# A minibinder for a DinB family protein

Our target is a DinB family protein from Cohnella, possibly just one domain of it.

Target sequence: MTDVISLRQQFEGWADYVRSLDSLPESDQLKAVAEGKWAVRDVIAHMWKWDIFFWEHAVRPLIEGTPLTYHSLDFNAFNENAKNECRPLFWSYLIEQTANTRDQIANAVRQFPESEYERTERDADGNPFSMKAYLEDFIHHDAHHRLQIESVLSGK

Starting binder: DDDDDDDDDDRRRRRRREDSRFAFRLLRRLLRVARRARDDGNDAARLEARFLSRALRGVLRRGALSIPMKIYIWDVLDDIEDDDDDDD

Structure prediction before any mutation:
Amino acid sequence: MTDVISLRQQFEGWADYVRSLDSLPESDQLKAVAEGKWAVRDVIAHMWKWDIFFWEHAVRPLIEGTPLTYHSLDFNAFNENAKNECRPLFWSYLIEQTANTRDQIANAVRQFPESEYERTERDADGNPFSMKAYLEDFIHHDAHHRLQIESVLSGK
Amino acid sequence: DDDDDDDDDDRRRRRRREDSRFAFRLLRRLLRVARRARDDGNDAARLEARFLSRALRGVLRRGALSIPMKIYIWDVLDDIEDDDDDDD
């Protein structure tokens, strides 16, 4: 199995994980992952909004052969907006949108030629981007938040 | 002259990989040290976690890292740091 196939499988796994959370009681949905930190639902919203951002500004352009349109962001402001926009949403809707967005990206990534996964493009600020790096970085990011959520749900 | 462009791209790609490997090593160390500081109340571990956190913020500012990797580092730092530690 190539590194690319394994990366795609791990990337896809986030959607299945998110769907497994649909049945959480409201108290767990709202439980802070640590004192003074985000609730579980805020973590889900955070992941959903970043998936949308990278799809629109990097991944789809890379697949279509058009210029990358992302730029440097204020990460704190982006994350606060994600949480605020998603807090009024029903849990099952948030779960469904988060998981479906990841599946949609994963489907597009599967169609991208494996020989092109290491091809590196530059955004307007000169930051590098490739399909392989995107998958690697998001797998680590997914794993971080998955461990964070599982720790609080187990009572750690 | 066109060959020079290829050399620059290879150099930048190698630098990005080196910065990413360095950042991952610091992150893994930070996560281990922060867990010890939390679980054991270890003052030396708390001090090391603060040092590693500052080093990672330096990598965020100066490193040739992808934006998804910067998001990951940012999230880990935000999770570990107390509000009182924001005086950088």
């Amino acid at each position: 199995m190539t590194d690319v196939i394994s990366l795609r499988q791990q990337f896809e796994g986030w959607a299945d994980y998110v769907r497994s959370l649909d049945s959480l009681p409201e108290s767990d949905q709202l439980k802070a992952v640590a004192e003074g930190k985000w609730a579980v639902r805020d973590v889900i919203a955070h992941m959903w909004k970043w998936d949308i951002f990278f799809w629109e500004h990097a991944v789809r352009p890379l697949i279509e052969g058009t210029p990358l349109t992302y730029h440097s962001l204020d990460f704190n402001a982006f994350n606060e907006n994600a949480k605020n926009e998603c807090r009024p949403l029903f849990w099952s809707y948030l779960i469904e949108q988060t998981a479906n967005t990841r599946d949609q990206i994963a489907n597009a990534v599967r169609q991208f030629p494996e020989s092109e996964y290491e091809r590196t493009e530059r955004d307007a600020d000169g930051n590098p981007f490739s399909m392989k790096a995107y998958l690697e970085d998001f797998i680590h990011h997914d794993a971080h938040h998955r461990l964070q959520i599982e720790s609080v749900l187990s009572g750690k | 002259d066109d060959d020079d462009d290829d050399d620059d791209d290879d150099r930048r790609r190698r630098r990005r990989r080196e910065d990413s490997r360095f950042a991952f090593r610091l992150l893994r160390r930070l996560l281990r040290v922060a867990r010890r500081a939390r679980d054991d109340g270890n003052d030396a571990a708390r001090l090391e976690a603060r040092f590693l956190s500052r080093a990672l913020r330096g990598v965020l500012r100066r490193g040739a890292l992808s934006i998804p990797m910067k998001i990951y580092i940012w999230d880990v730092l935000d999770d570990i740091e107390d509000d009182d530690d924001d005086d950088d």

Every structure and outcome here is a computer prediction, and none has been tested in the lab.

## The binder's third helix

We begin with E81D, which shortens an acidic side chain in the binder's third helix. The starting design cannot be placed reliably on the target, so we can't say what E81 touches. With E81D in place, the binder is predicted to underperform the starting design. The mutant has no dependable placement either, so there are no contacts to explain the loss.

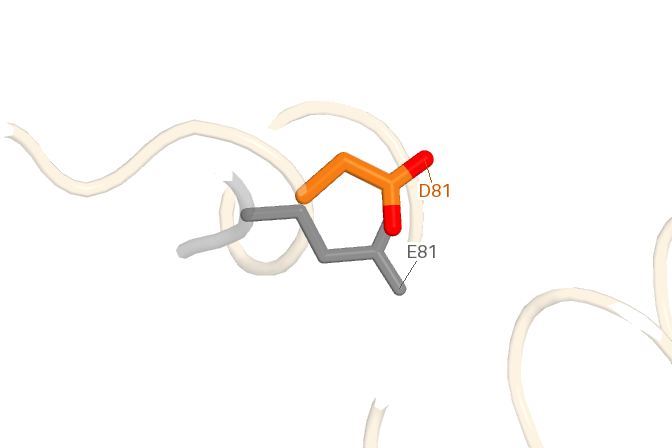
E81D on the binder has no target residue near enough to draw; in these close-ups the old side chain is gray, the new one orange and the target's residues blue. Only one of the repeated predictions is pictured each time, with dashes for its possible hydrogen bonds; only those that persist from model to model count as bonds in the text.

The starting design remains the current lead. Next comes K70W in the same helix, trading a flexible, positively charged lysine with no known partner for a bulky aromatic. With K70W, the binder is expected to bind less tightly. Tryptophan offers plenty of surface to bury, but no definite binding mode emerges.

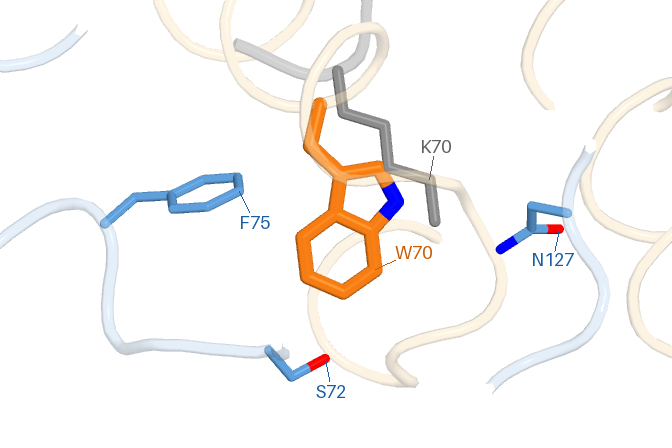
The binder's K70W is shown with target residues S72, F75 and N127.

Now take P68A. This proline sits near the start of the third helix, and its contacts are also unknown. Predicted binding after P68A: reduced. Alanine is generally comfortable in a helix, but the binder's position stays uncertain, and the cause stays open.

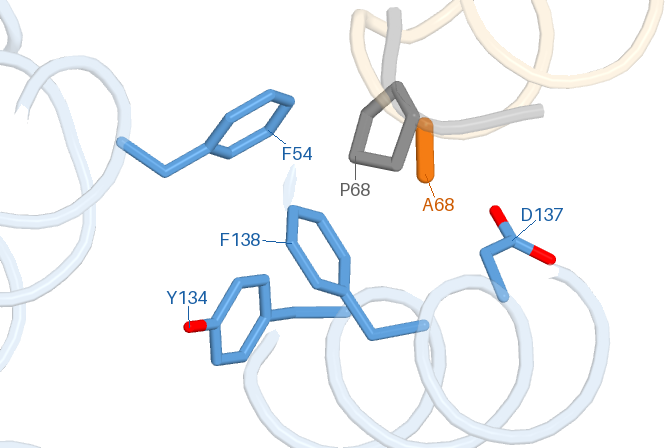
The binder's P68A is shown with target residues F54, Y134, D137 and F138.

The next mutant combines M69N, Y72S, D75H and E81W, all in the third helix and all without established partners. It makes two large side chains small and polar, and replaces two acids with rings. With these in place, the binder is predicted to fall behind the current lead. It remains unplaced, and we cannot single out any one substitution.

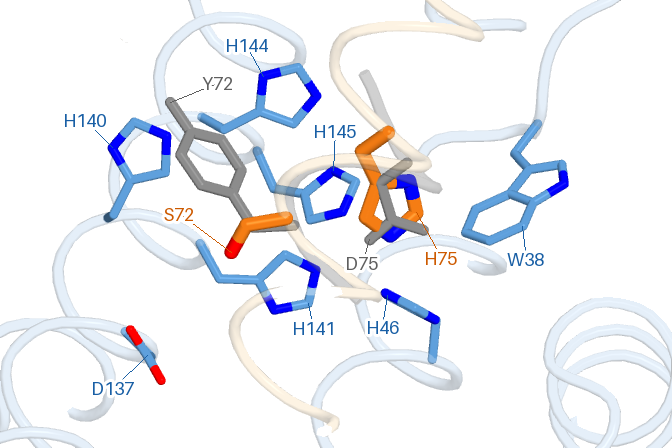
The binder's D75H and Y72S are shown with target residues including H46, H140, H141, H144 and H145.

Here is another combination: R12F in the first helix, with P68K, D78N and D79Y in the third. We have no trustworthy contacts for the old residues. With this set, the binder is expected to bind less tightly. Charge and shape change together, and without a settled complex we can't separate their effects.

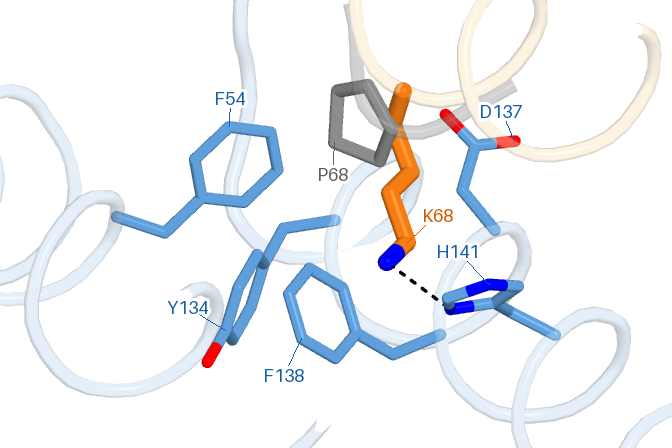
The binder's P68K is shown with target residues F54, Y134, D137, F138 and H141.

What about D75L alone? It swaps a third-helix aspartate, whose partners we don't know, for a hydrophobic side chain of similar shape. The prediction for binding after D75L: weaker. The carboxylate may be useful, but this mutant has no reliable placement to show us why.

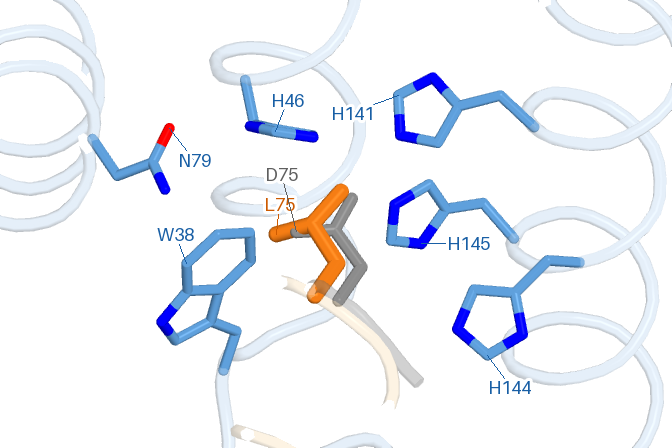
The binder's D75L is shown with target residues including H46, H141, H144 and H145.

One position along, V76T exchanges a methyl group for a hydroxyl, again at a residue with undetermined contacts. With V76T in place, the modelled binder does worse than the current lead. Its position is still unresolved, so we can't tie that to the added polarity.

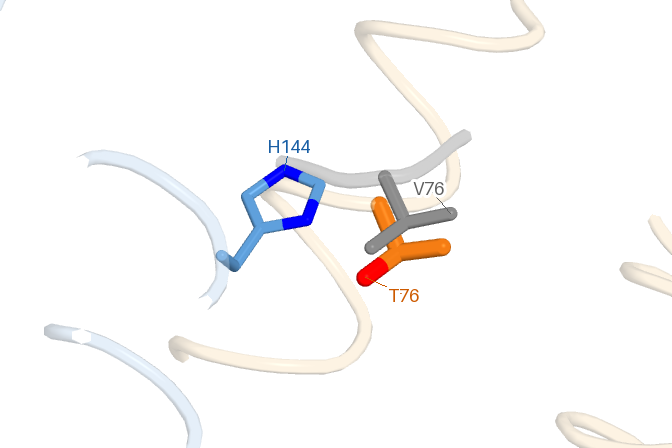
The binder's V76T is shown with target residue H144.

Now we change P68V, K70Q, Y72W and D75A together, removing a proline and two charges from the third helix and enlarging an aromatic. None of the old residues has a known partner. With this group, we expect looser binding. No clear arrangement appears, and the blame can't be divided.

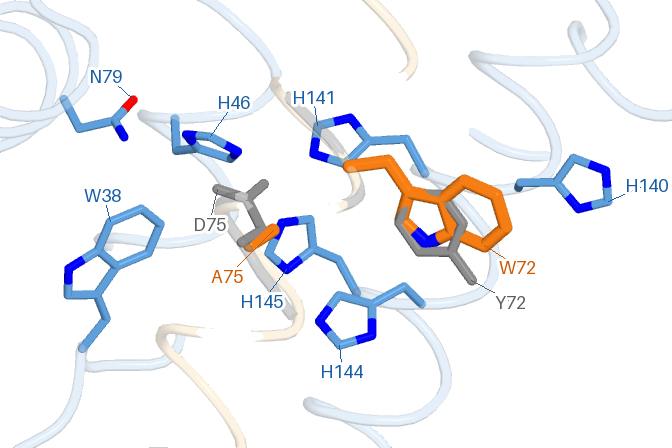
The binder's D75A and Y72W are shown with target residues including H46, H140, H141, H144 and H145.

## The first helix and the start of the third

F24W enlarges an aromatic ring in the binder's first helix, where the phenylalanine's contacts are uncertain. Predicted binding after F24W: about the same. The larger ring does not settle the binder's position, and we keep the starting design.

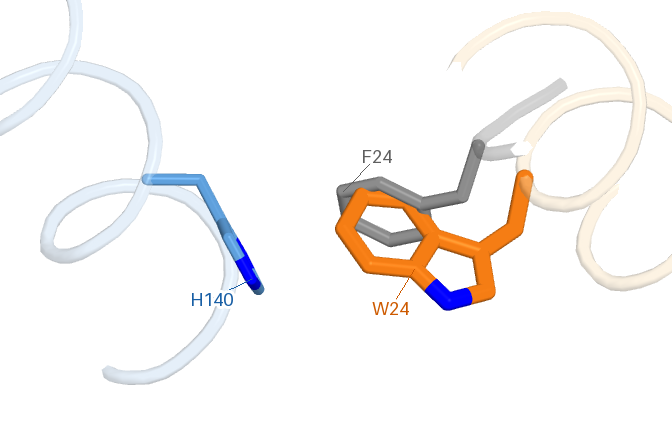
The binder's F24W is shown with target residue H140.

I67L sits at the start of the third helix. It only moves a branch point in the side chain, and we can assign no contacts to the isoleucine. With I67L in place, the binder is predicted to far outperform the current lead. We now have a well-defined complex, with L67 nestled against the target's F53, F54, Y70, L73 and F75. This patch is hydrophobic and largely aromatic. Leucine branches farther from the backbone, which probably helps it fit among the rings, and it also suits a helix better. This mutant becomes the current lead.

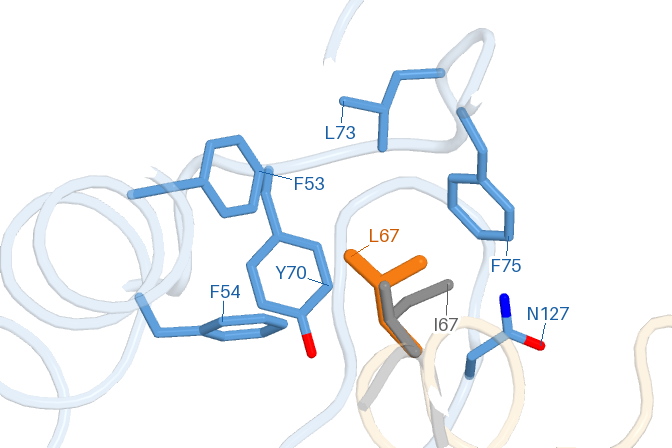
The binder's I67L is shown with target residues F53, F54, Y70, L73, F75 and N127.

Back in the first helix, R16E reverses a charge. The binder's R16 rests on the target's P128 and lies close to the target's R122, another positive side chain. With R16E, the binder is expected to bind much more tightly. E16 keeps the P128 contact and forms a salt bridge with R122, so the likely reason is that repulsion has become attraction.

Elsewhere, the binder's R12 comes to lie against R122. The binder's W74 loses touch with the target's N76, and the binder's D79 loses a hydrogen bond to the target's H144. We carry R16E forward alongside I67L.

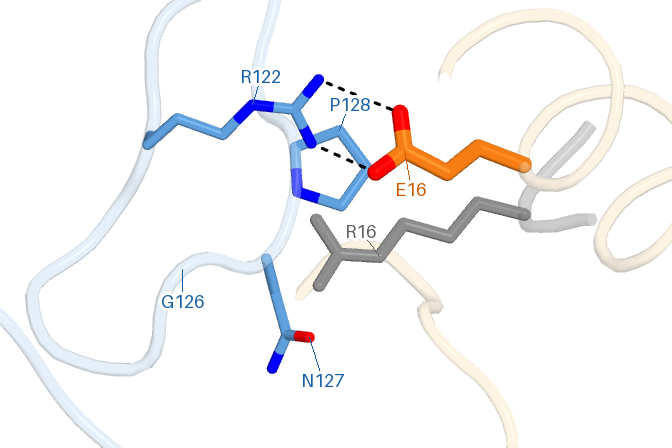
The binder's R16E is shown with target residues R122, G126, N127 and P128.

## The target's aromatic patch

I71F is a turn along the third helix from L67. The isoleucine sits against the target's W50, F54, F75 and H141. Predicted binding after I71F: greatly reduced. Yet the phenylalanine keeps those partners and also reaches the target's H46. The binder even gains hydrogen bonds, from its M69 backbone to the target's D137 and from its D79 to H144.

So the contacts alone don't explain this result. Perhaps a rigid ring crowds a space that isoleucine already fills. We keep I71.

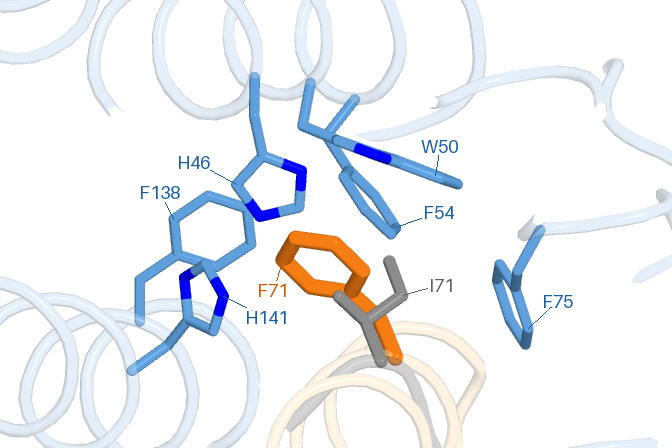
The binder's I71F is shown with target residues H46, W50, F54, F75, F138 and H141.

L67I restores the original residue, now with E16 present. The leucine it replaces touches the target's F53, F54, Y70, L73 and F75. With L67I in place, the binder is predicted to fall far short of the current lead. Isoleucine keeps F54 and Y70 and picks up the target's N127, but loses F53, L73 and F75. The binder's W74 regains N76. Since the two side chains have the same atoms, this points to shape, and we stay with leucine.

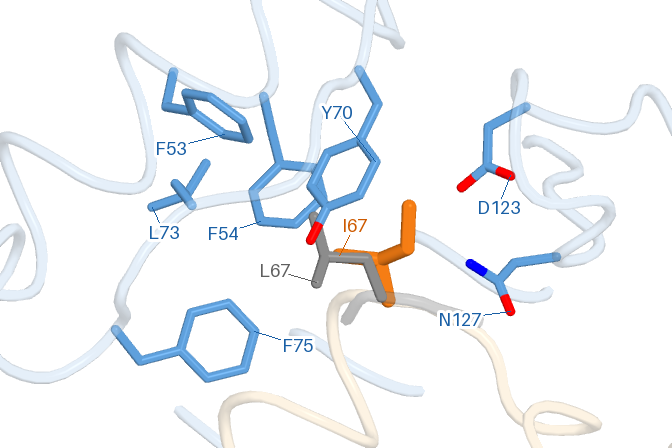
The binder's L67I is shown with target residues including F53, F54, Y70, L73, F75 and N127.

L67A cuts that same leucine, in the same patch, down to a methyl group. With L67A, the binder is expected to bind less tightly, though the drop is smaller than with isoleucine. Alanine touches only F54 and Y70. The binder's I71 also slips away from H141, while its D79 regains the bond to H144.

Both replacements lose F53, L73 and F75, so leucine's reach seems to matter. Isoleucine may pay an extra price for branching right beside the helical backbone. L67 stays.

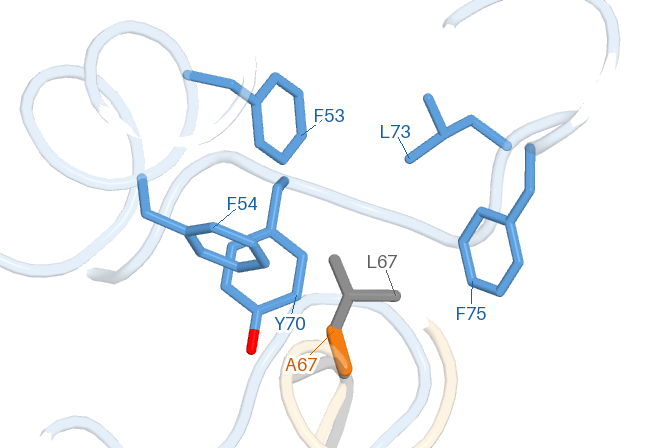
The binder's L67A is shown with target residues F53, F54, Y70, L73 and F75.

Next door, P68N replaces a proline that lies against the target's F54, F129, D137 and F138. The prediction for binding after P68N: much weaker. Asparagine keeps F54, D137 and F138 but loses F129. Again the binder's I71 leaves H141 and its D79 bonds to H144. A plausible reason for the drop is that a polar amide gives up water to sit among phenylalanines, which offer little in return. The current lead is unchanged.

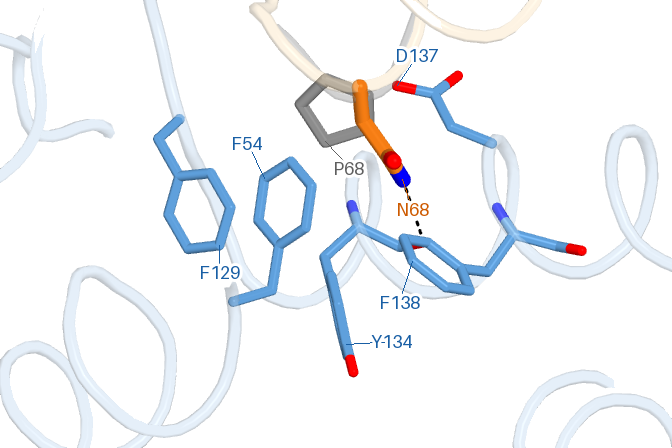
The binder's P68N is shown with target residues F54, F129, Y134, D137 and F138.

## Around the edges of the interface

D82E lengthens an acid at the far end of the third helix, where the aspartate touches K37 in a target loop. With D82E in place, the binder is predicted to roughly match the current lead. The glutamate makes no lasting contact with the target, which suggests that this touch on K37 contributes little. We keep D82.

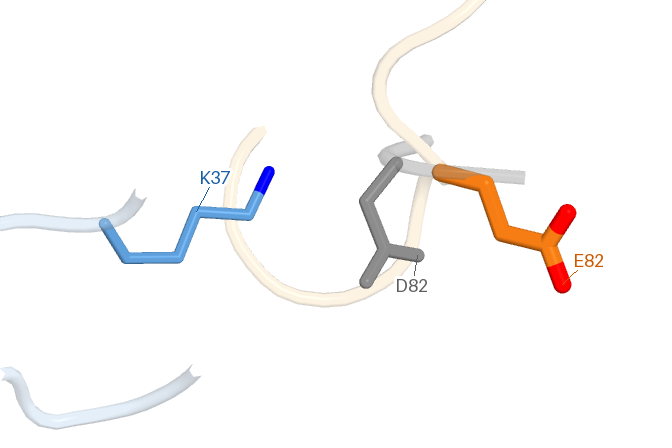
The binder's D82E is shown with target residue K37.

Now consider F24Y in the first helix, together with P68A, M69L and D78E in the third. The binder's F24 rests on the target's H140, and P68 on F54, F129, D137 and F138. M69 touches D137, and the backbone of D78 hydrogen-bonds to K37. With these substitutions, the binder is expected to bind more tightly.

Y24 keeps H140, and its new hydroxyl allows a hydrogen bond to D137. A68 keeps the proline's partners except F129, L69 only grazes D137, and E78 retains the backbone bond. The binder's K70 and D79 gain hydrogen bonds to the target's N127 and H144, respectively, while L67 loses L73 and I71 loses H141.

The added hydrogen bonds could explain the gain, but no substitution can take the credit alone. P68A by itself set the starting design back, so it may be helpful here or merely carried along. Notice, too, that this mutant loses the F129 and H141 contacts just as P68N does, which points to asparagine itself as that mutant's problem. We keep the whole set.

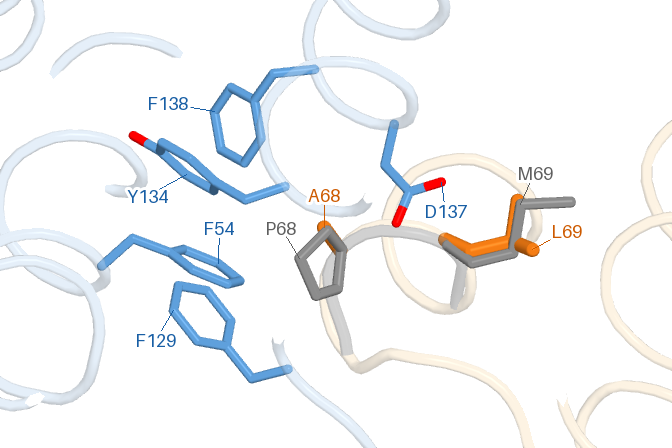
The binder's P68A and M69L are shown with target residues F54, F129, Y134, D137 and F138.

## The assembled interface

That mutant is the best overall, carrying R16E, F24Y, I67L, P68A, M69L and D78E. It is predicted to bind far better than the starting design, with a well-defined interface.

Final binder: DDDDDDDDDDRRRRREREDSRFAYRLLRRLLRVARRARDDGNDAARLEARFLSRALRGVLRRGALSLALKIYIWDVLEDIEDDDDDDD

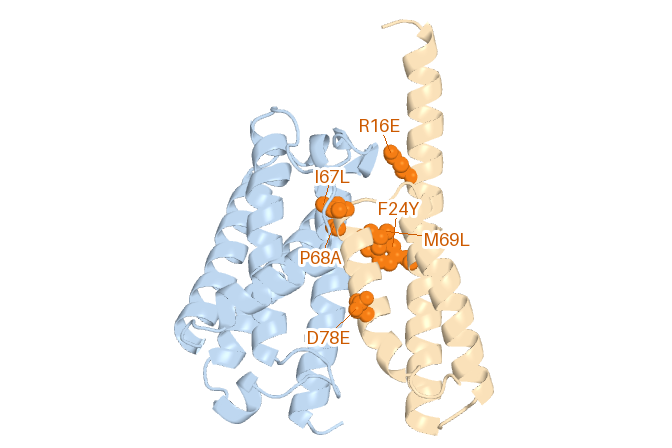
The final complex shows the target in pale blue and the binder in pale orange, with side chains that differ from the start as orange spheres.

## What this target wants

The predictions favor a helix that lays well-fitting nonpolar side chains on the target's aromatic patch. That means leucine at binder position 67, against F53, F54, Y70 and F75, and isoleucine at 71, against W50, F54 and F75. Position 68 does well with something compact and nonpolar, proline or, in the final combination, alanine. The predictions also strongly favor glutamate at binder position 16, opposite the target's R122.

The target's histidines take both polar and nonpolar partners in the final model. The binder's D75 hydrogen-bonds to H46, H141 and H145, and its D79 to H144 and Q148. Its Y72 lies against H140, H141 and H144, and its V76 against H144. Nearby, the binder's Y24 and S66 hydrogen-bond to the target's D137, and its K70 to N127. These roles are less certain, because none was tested alone in a well-placed binder.

What the predictions argue against is arginine at binder position 16, isoleucine or alanine at 67, asparagine at 68 and phenylalanine at 71. On this target, they reward the right shape and charge more than simply adding contacts.